# Mutating a nanobody against a Pseudomonas DUF3077 protein

The target is a DUF3077 domain-containing protein from Pseudomonas. The site combines a helix near the end of its chain with loops near the beginning.

Target sequence: MTHDLDSWTTVGTETCHDLYRIKPGVHVERAFQELSALLSMVRHLTQQADKNDDPVALEAARYLSALARALGTDIESGKALRDAIH

Starting nanobody (VHH) sequence: QVQLVESGGGLVQAGGSLRLSCAASGFTSSNNAMGWYRQAPGKEREFVAAIMRSSGYTYYADSVKGRFTISRDNAKNTVYLQMNSLKPEDTAVYYCAVFIISFGDPVTVTIYWGQGTQVTVSS

Here is the predicted structure of the unmutated complex.
């Protein structure tokens, strides 16, 4: 997959749960929308886990937090690589 | 210690083809890209192409799109540049580069350079 050097995208260095990889070439606007959605889910689930003593909600929040971390780091890697190339 | 060894340069007529290779060693991180820059006499070093190790995602300078193809063999830790439809303006020293992505706060990229291989395209 070929990409414009001036675009800020994901680059696909990050993995999660030893199973998933961040798809390379996702434009930063879309990638941030997805990150925001993940963080909102994590916040909701941690609130539910606290309020209801719900261990499944806590486990889901931990699972999604790993995805949010991977996505955030891959976005940052995309900026760093674009800047290093340019 | 990072080492990059280029090969495959030479003299070729316009319209011809060359394939450059670069074997890398001395780093353990899988979070890298490898690629090529070139420098013609009296000009600044310019980006040619790069490829991500993990995803295989590629980058090309506009001046080489459609003519050059970058690829890599992760088992050999080697990057290749297939150069087709060569023009006299492609004449340059071609440098292999590896981009090591280090996760910290912030994320940083360190670039290591090869010694270069001469490509000369005659009319």

Numbering is sequential along each chain, with no antibody scheme applied. The target's helix presents T73, E76, S77, A80, L81, A84 and I85, and its loops present T9 through E14, R21, P24 and G25.

None of these binders has been made or tested; structures and outcomes alike are computed. Each round mutates the best binder so far, called the incumbent, and is judged against it.

## Round 1: M52Y/F99L

M52 in CDR2 rests on target V11 and L81, and F99 in CDR3 on target L81, A84 and I85. Would you expect M52Y/F99L to help this binder engage the target?

Prediction: No, it should hinder engagement, and the starting design stays. No reliable pose emerges, and neither mutation can be blamed individually.

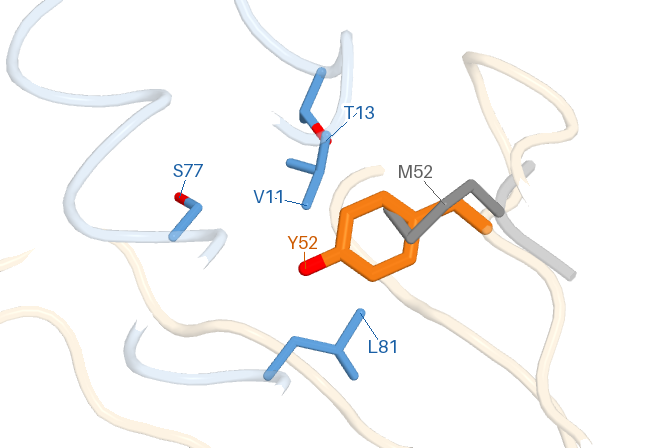
M52Y near target V11, T13, S77 and L81, with the old side chain gray, the new one orange and target residues blue. Only one of the repeated predictions is pictured each time, with dashes for its possible hydrogen bonds; the text follows the consensus of the predictions, so the two can differ.

## Round 2: F103I

F103 in CDR3 lies against target E14 and T73. Would you expect F103I to destabilise the complex?

Prediction: No, the complex is likely stabilised, and F103I is carried forward. Isoleucine keeps only the T73 contact, while binder V107 gains target A80 and binder F47 loses target L5. The smaller side chain may let CDR3 settle better against the helix.

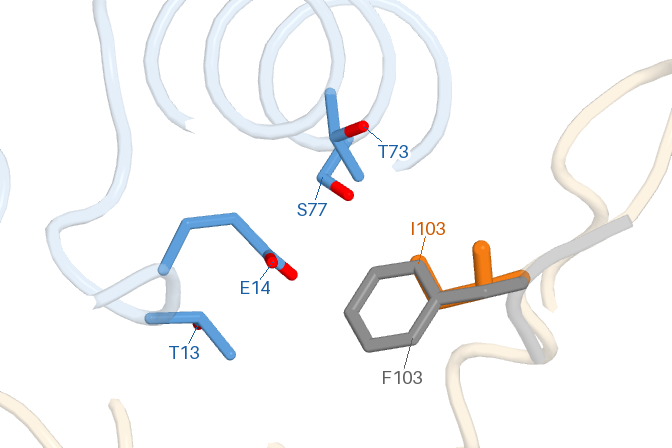
F103I beside target T13, E14, T73 and S77.

## Round 3: P106Q

P106 in CDR3 only grazes target E76. Would P106Q strengthen the binder's grip?

Prediction: No, binding should stay roughly where it was, so proline remains. Glutamine also just brushes E76, and a new contact between binder V107 and target S77 brings no evident benefit.

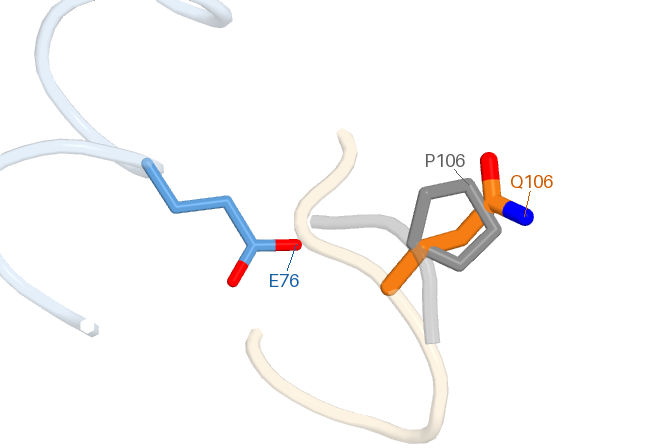
P106Q beside target E76.

## Round 4: M52F

In the incumbent, M52 leans on target V11. Would you expect M52F to help engagement?

Prediction: No, it should hinder engagement greatly, and methionine stays. Phenylalanine reaches both V11 and L81 of the target, so the contacts alone do not explain the loss. A rigid ring may fit less comfortably here than a flexible chain.

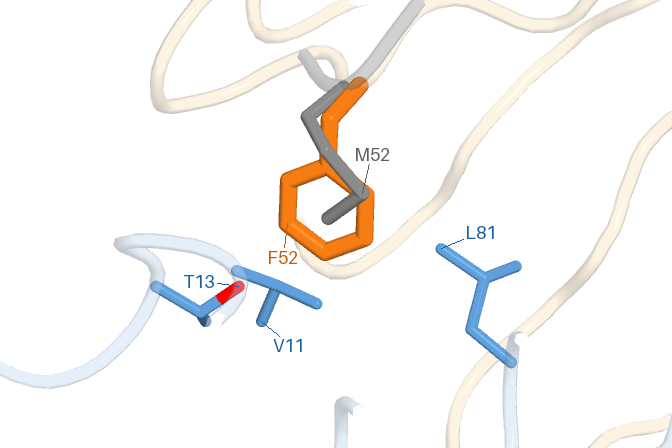
M52F with target V11, T13 and L81.

## Round 5: S55F

S55 in CDR2 hydrogen-bonds to the backbone of target V11 and nestles against target G12 and P24. Would you expect S55F to destabilise the complex?

Prediction: Yes, the complex is likely much less stable, and the mutation is dropped. The variant cannot be placed with confidence. Phenylalanine lacks serine's hydroxyl and is probably too bulky to sit so near the target's backbone.

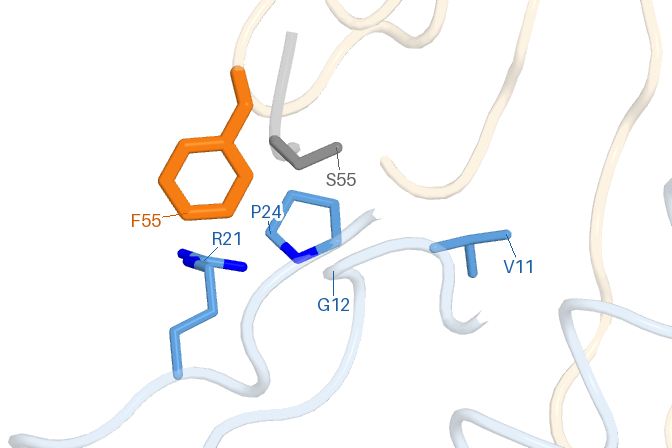
S55F among target V11, G12, R21 and P24.

## Round 6: S54D

S54 in CDR2 makes glancing contact with target G12, T13 and R21. Would S54D strengthen how the binder grips the target?

Prediction: Yes, it should strengthen binding, and S54D joins F103I in the incumbent. Aspartate only skims target G12 and R21, while binder M52 regains target L81. Attraction to the positive R21 is a plausible reason, although no salt bridge is modelled.

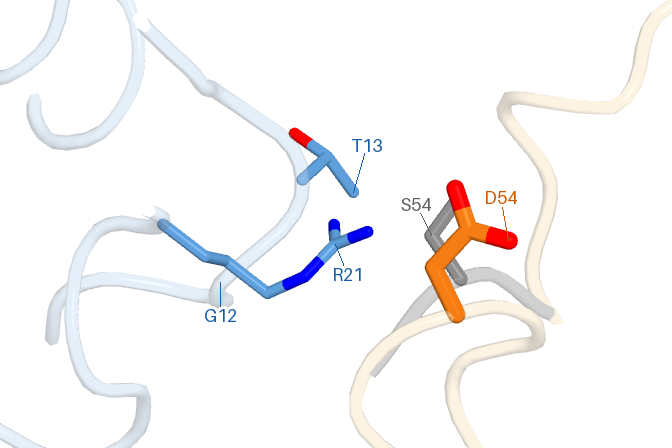
S54D near target G12, T13 and R21.

## Round 7: S55N

Binder S55 still bonds to the target's V11 backbone and touches its G12 and P24. Would you expect S55N to help the binder engage?

Prediction: No, it should severely hinder engagement, so serine stays. Asparagine hydrogen-bonds to the backbones of both V11 and G12 but loses the close fit against G12 and P24. Added hydrogen bonding apparently cannot make up for a poorer shape.

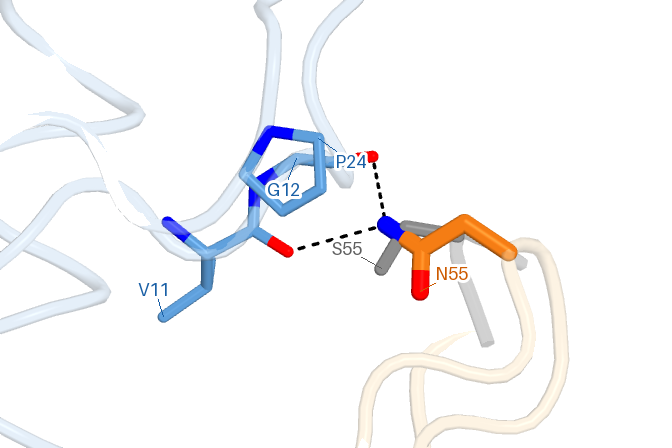
S55N with target V11, G12 and P24.

## Round 8: Y57R

Y57 in CDR2 lies over target P24 and G25. Would you expect Y57R to destabilise the complex?

Prediction: Yes, the complex is likely strongly destabilised, and the incumbent holds. There is no trustworthy pose to inspect. Proline and glycine offer a surface suited to an aromatic ring, which a flexible, charged arginine probably covers poorly.

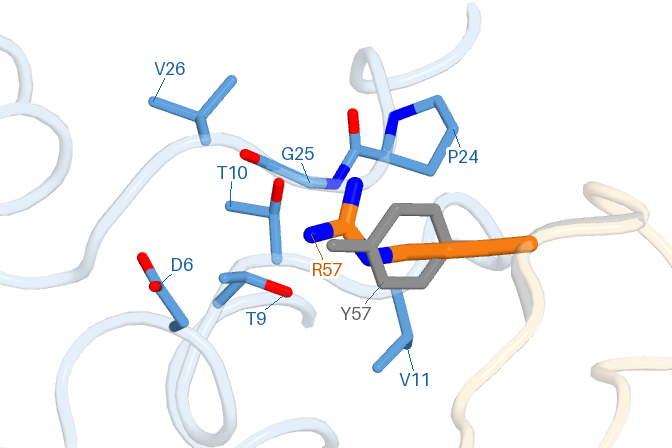
Y57R laid onto the earlier design's pose, near target T9, V11, P24 and G25.

## Round 9: V109W

V109 in CDR3 sits against target A80 and A84. Would V109W strengthen the grip?

Prediction: No, it should weaken the grip sharply, and valine stays. Tryptophan keeps both alanines, adds target T13 and L81, and hydrogen-bonds to the target's S77 backbone. However, binder M52 loses target V11 and L81, and binder S55 loses its bond to V11. The large ring seems to gain its contacts by dislodging CDR2.

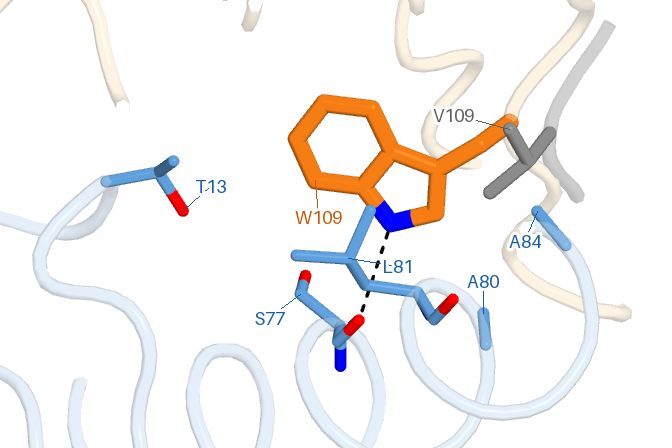
V109W among target T13, S77, A80, L81 and A84.

## Round 10: Y57A

The incumbent's Y57 covers target P24 and G25. Would you expect Y57A to help engagement?

Prediction: No, it should hinder engagement badly, and tyrosine is retained. No dependable pose is found. Alanine adds neither bulk nor charge, suggesting that losing the tyrosine side chain is costly in itself.

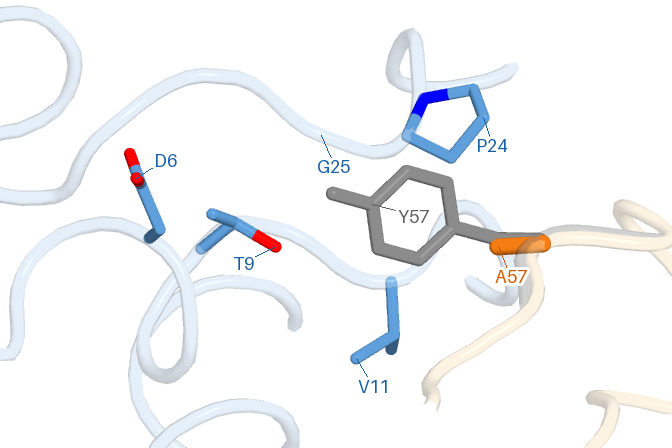
Y57A overlaid on the earlier design's pose, near target T9, V11, P24 and G25.

## Round 11: N31G/Y57T

N31 in CDR1 touches target T13, while binder Y57 meets target P24 and G25. Would you expect N31G/Y57T to destabilise the complex?

Prediction: Yes, it is likely far less stable, and both mutations are discarded. The binder's placement is uncertain. Losing tyrosine could suffice, as in rounds 8 and 10, but glycine's share cannot be separated out.

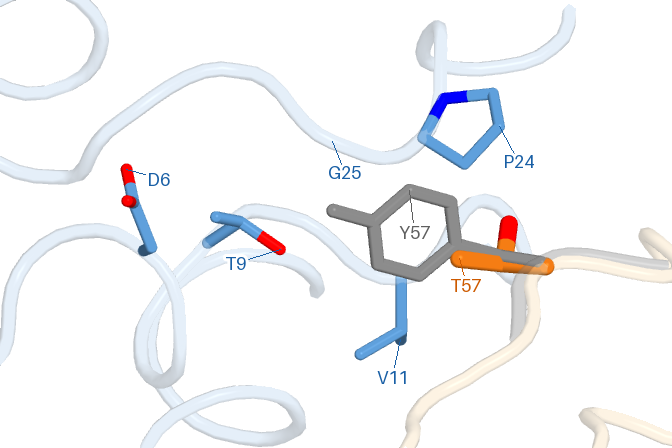
Y57T laid onto the earlier design's pose, beside target T9, V11, P24 and G25.

## Round 12: M52R

Binder M52 spans target V11 and L81. Would M52R strengthen the binder's hold?

Prediction: No, it should weaken the hold greatly, so methionine remains. No convincing pose results. Burying a charge between these hydrophobic side chains is probably costly.

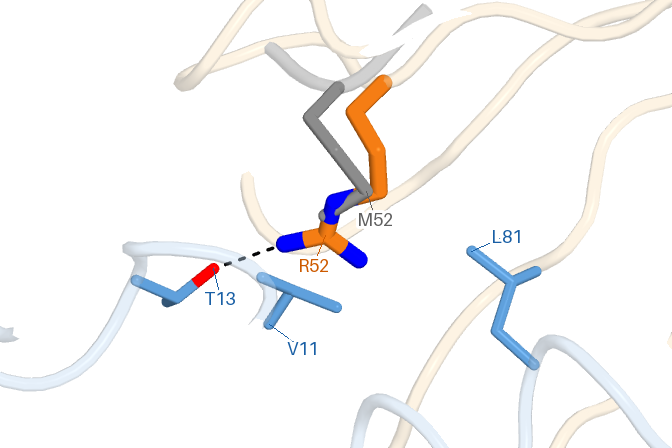
M52R near target V11, T13 and L81.

## Round 13: P106K

Binder P106 lies at the fringe of target E76. Would you expect P106K to help this binder engage the target?

Prediction: No, engagement seems unaffected, and the incumbent stands. Despite its opposite charge, lysine scarcely meets E76. As with glutamine, the side chain probably faces mostly solvent.

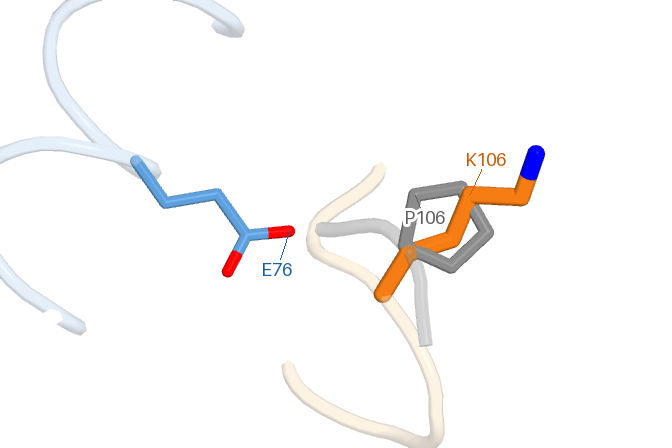
P106K beside target E76.

## Round 14: S55V

Binder S55 tucks against target G12 and P24 while bonding to the target's V11 backbone. Would you expect S55V to destabilise the complex?

Prediction: Yes, the complex is likely destabilised, and serine stays. Valine touches target R21 and P24 but gives up G12 and the hydrogen bond. Its compactness may explain why it costs less than phenylalanine or asparagine.

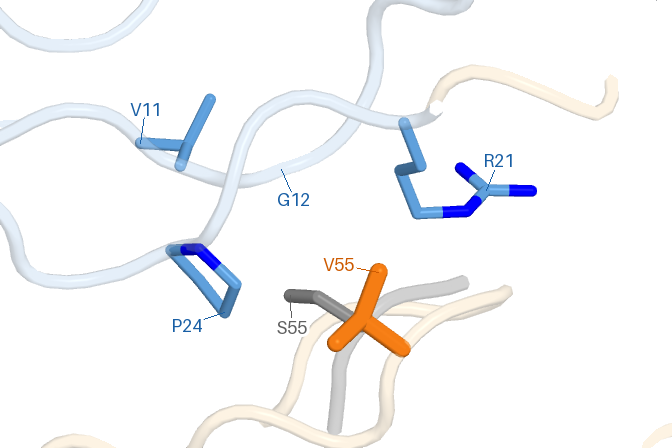
S55V among target V11, G12, R21 and P24.

## Round 15: V107F/V109M

V107 in CDR3 contacts target E76 and A80, and its backbone hydrogen-bonds to E76. Binder V109 meets target A80 and A84. Would V107F/V109M strengthen the grip?

Prediction: No, the grip should be far weaker, and both valines remain. The pose is unresolved. Larger side chains may hold CDR3 off the helix, though either mutation could be responsible.

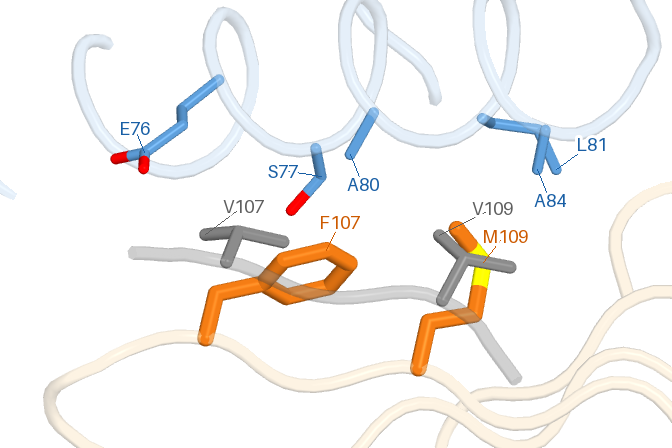
V107F/V109M laid onto the earlier design's pose, with target E76, S77, A80, L81 and A84.

## Round 16: N31W

Binder N31 rests against target T13. Would you expect N31W to help engagement?

Prediction: No, engagement seems about the same, so asparagine stays. Tryptophan finds no steady partner, and the pose shifts. Binder A50, D54 and Y57 gain target I85, P24 and T9 respectively, while binder M52 loses target V11 and binder S55 loses its V11 bond and G12 contact. These gains and losses may cancel.

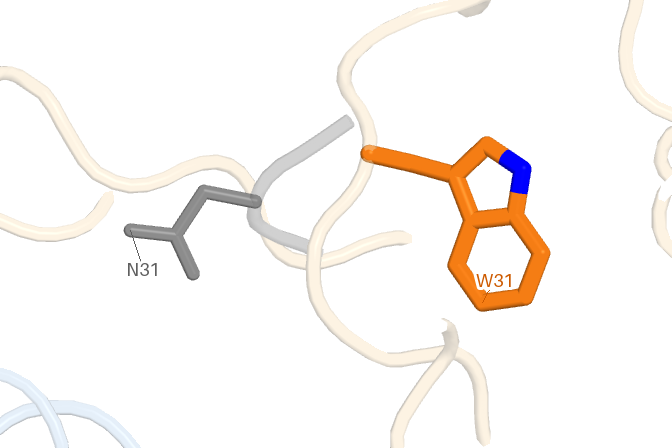
N31W with the old binder laid onto the new pose and no target residue close enough to draw.

## Round 17: Y59M/I111V

Y59 in CDR2 now lies against target L81 and I85, and I111 in CDR3 against target A84. Would you expect Y59M/I111V to destabilise the complex?

Prediction: No, the complex is likely stabilised, and both mutations enter the incumbent. Methionine keeps L81, and valine only brushes A84. Binder A33 gains target L81, and binder Y57 gains a hydrogen bond to target T9. Trimming bulk may let neighbouring residues seat better, but neither mutation can be credited alone.

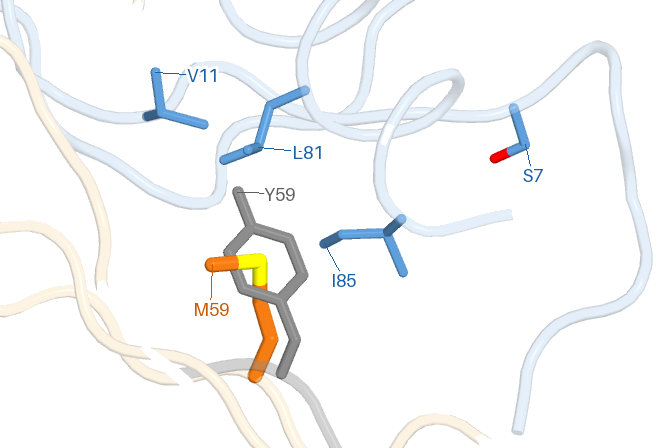
Y59M with target S7, V11, L81 and I85.

## Round 18: N31Q/Y57E

Binder N31 touches target T13. Binder Y57 now bonds to target T9 and covers target V11, P24 and G25. Would N31Q/Y57E strengthen the grip?

Prediction: No, it should weaken the grip greatly, and the incumbent stays. Glutamine has no lasting contact, and glutamate merely grazes target T9 and H27. In a shifted pose, binder A50 and M52 reach target I85, and binder D54 forms a salt bridge with target R21. Yet M52 loses target V11, and binder S55 loses its V11 bond and G12 contact. Tyrosine's removal is the likelier cause, given the earlier rounds.

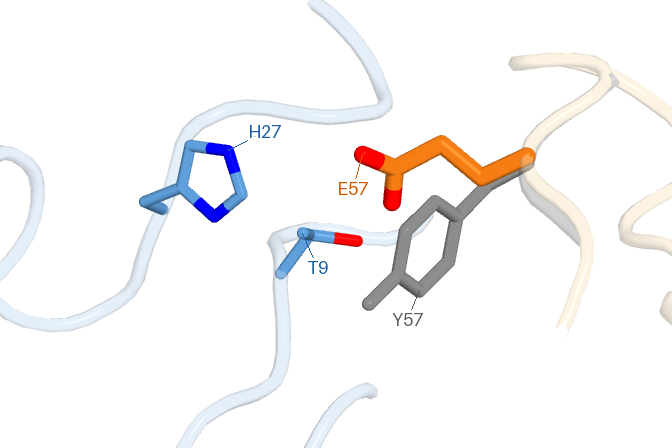
Y57E near target T9 and H27, with the old binder laid onto the new pose.

## The resulting design

The best design carries S54D/Y59M/F103I/I111V. It is predicted to bind far better than the starting nanobody, with a confidently modelled interface.

Final sequence: QVQLVESGGGLVQAGGSLRLSCAASGFTSSNNAMGWYRQAPGKEREFVAAIMRDSGYTMYADSVKGRFTISRDNAKNTVYLQMNSLKPEDTAVYYCAVFIISIGDPVTVTVYWGQGTQVTVSS

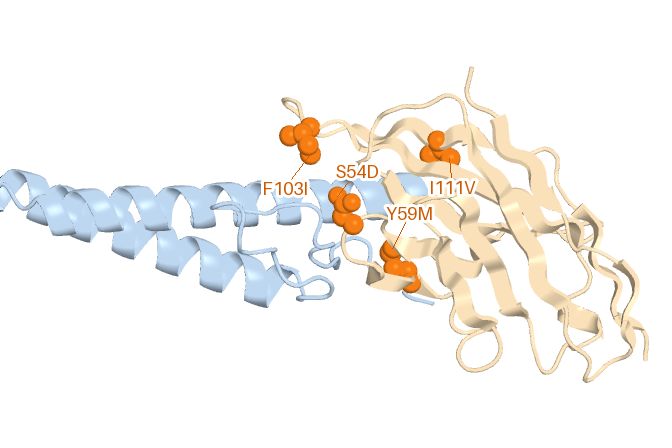
The whole final complex, with the target pale blue, the binder pale orange and side chains that differ from the start as orange spheres.

## What this target wants from a binder

Against the target's loops, the predictions favor a CDR2 with flexible, hydrophobic methionine at 52, small, hydrogen-bonding serine at 55 and tyrosine at 57. Aspartate is favored over serine at 54, near target R21.

Along the helix, they favor moderately sized hydrophobic residues: binder I103 on target T73, binder V107 and V109 around target A80, and binder M59 on target L81, the last tried only together with V111. Binder Y37, F47 and F99 gather around target I85, though no round isolates their contributions. Binder positions 31 and 106 tolerate the single mutations tried, without gain.

The predictions argue against a ring or positive charge at 52, enlarging 55, replacing the tyrosine at 57, and putting tryptophan's bulk at 109. They favor side chains that let the binder fit the loops and helix together, even over ones that make more contacts locally.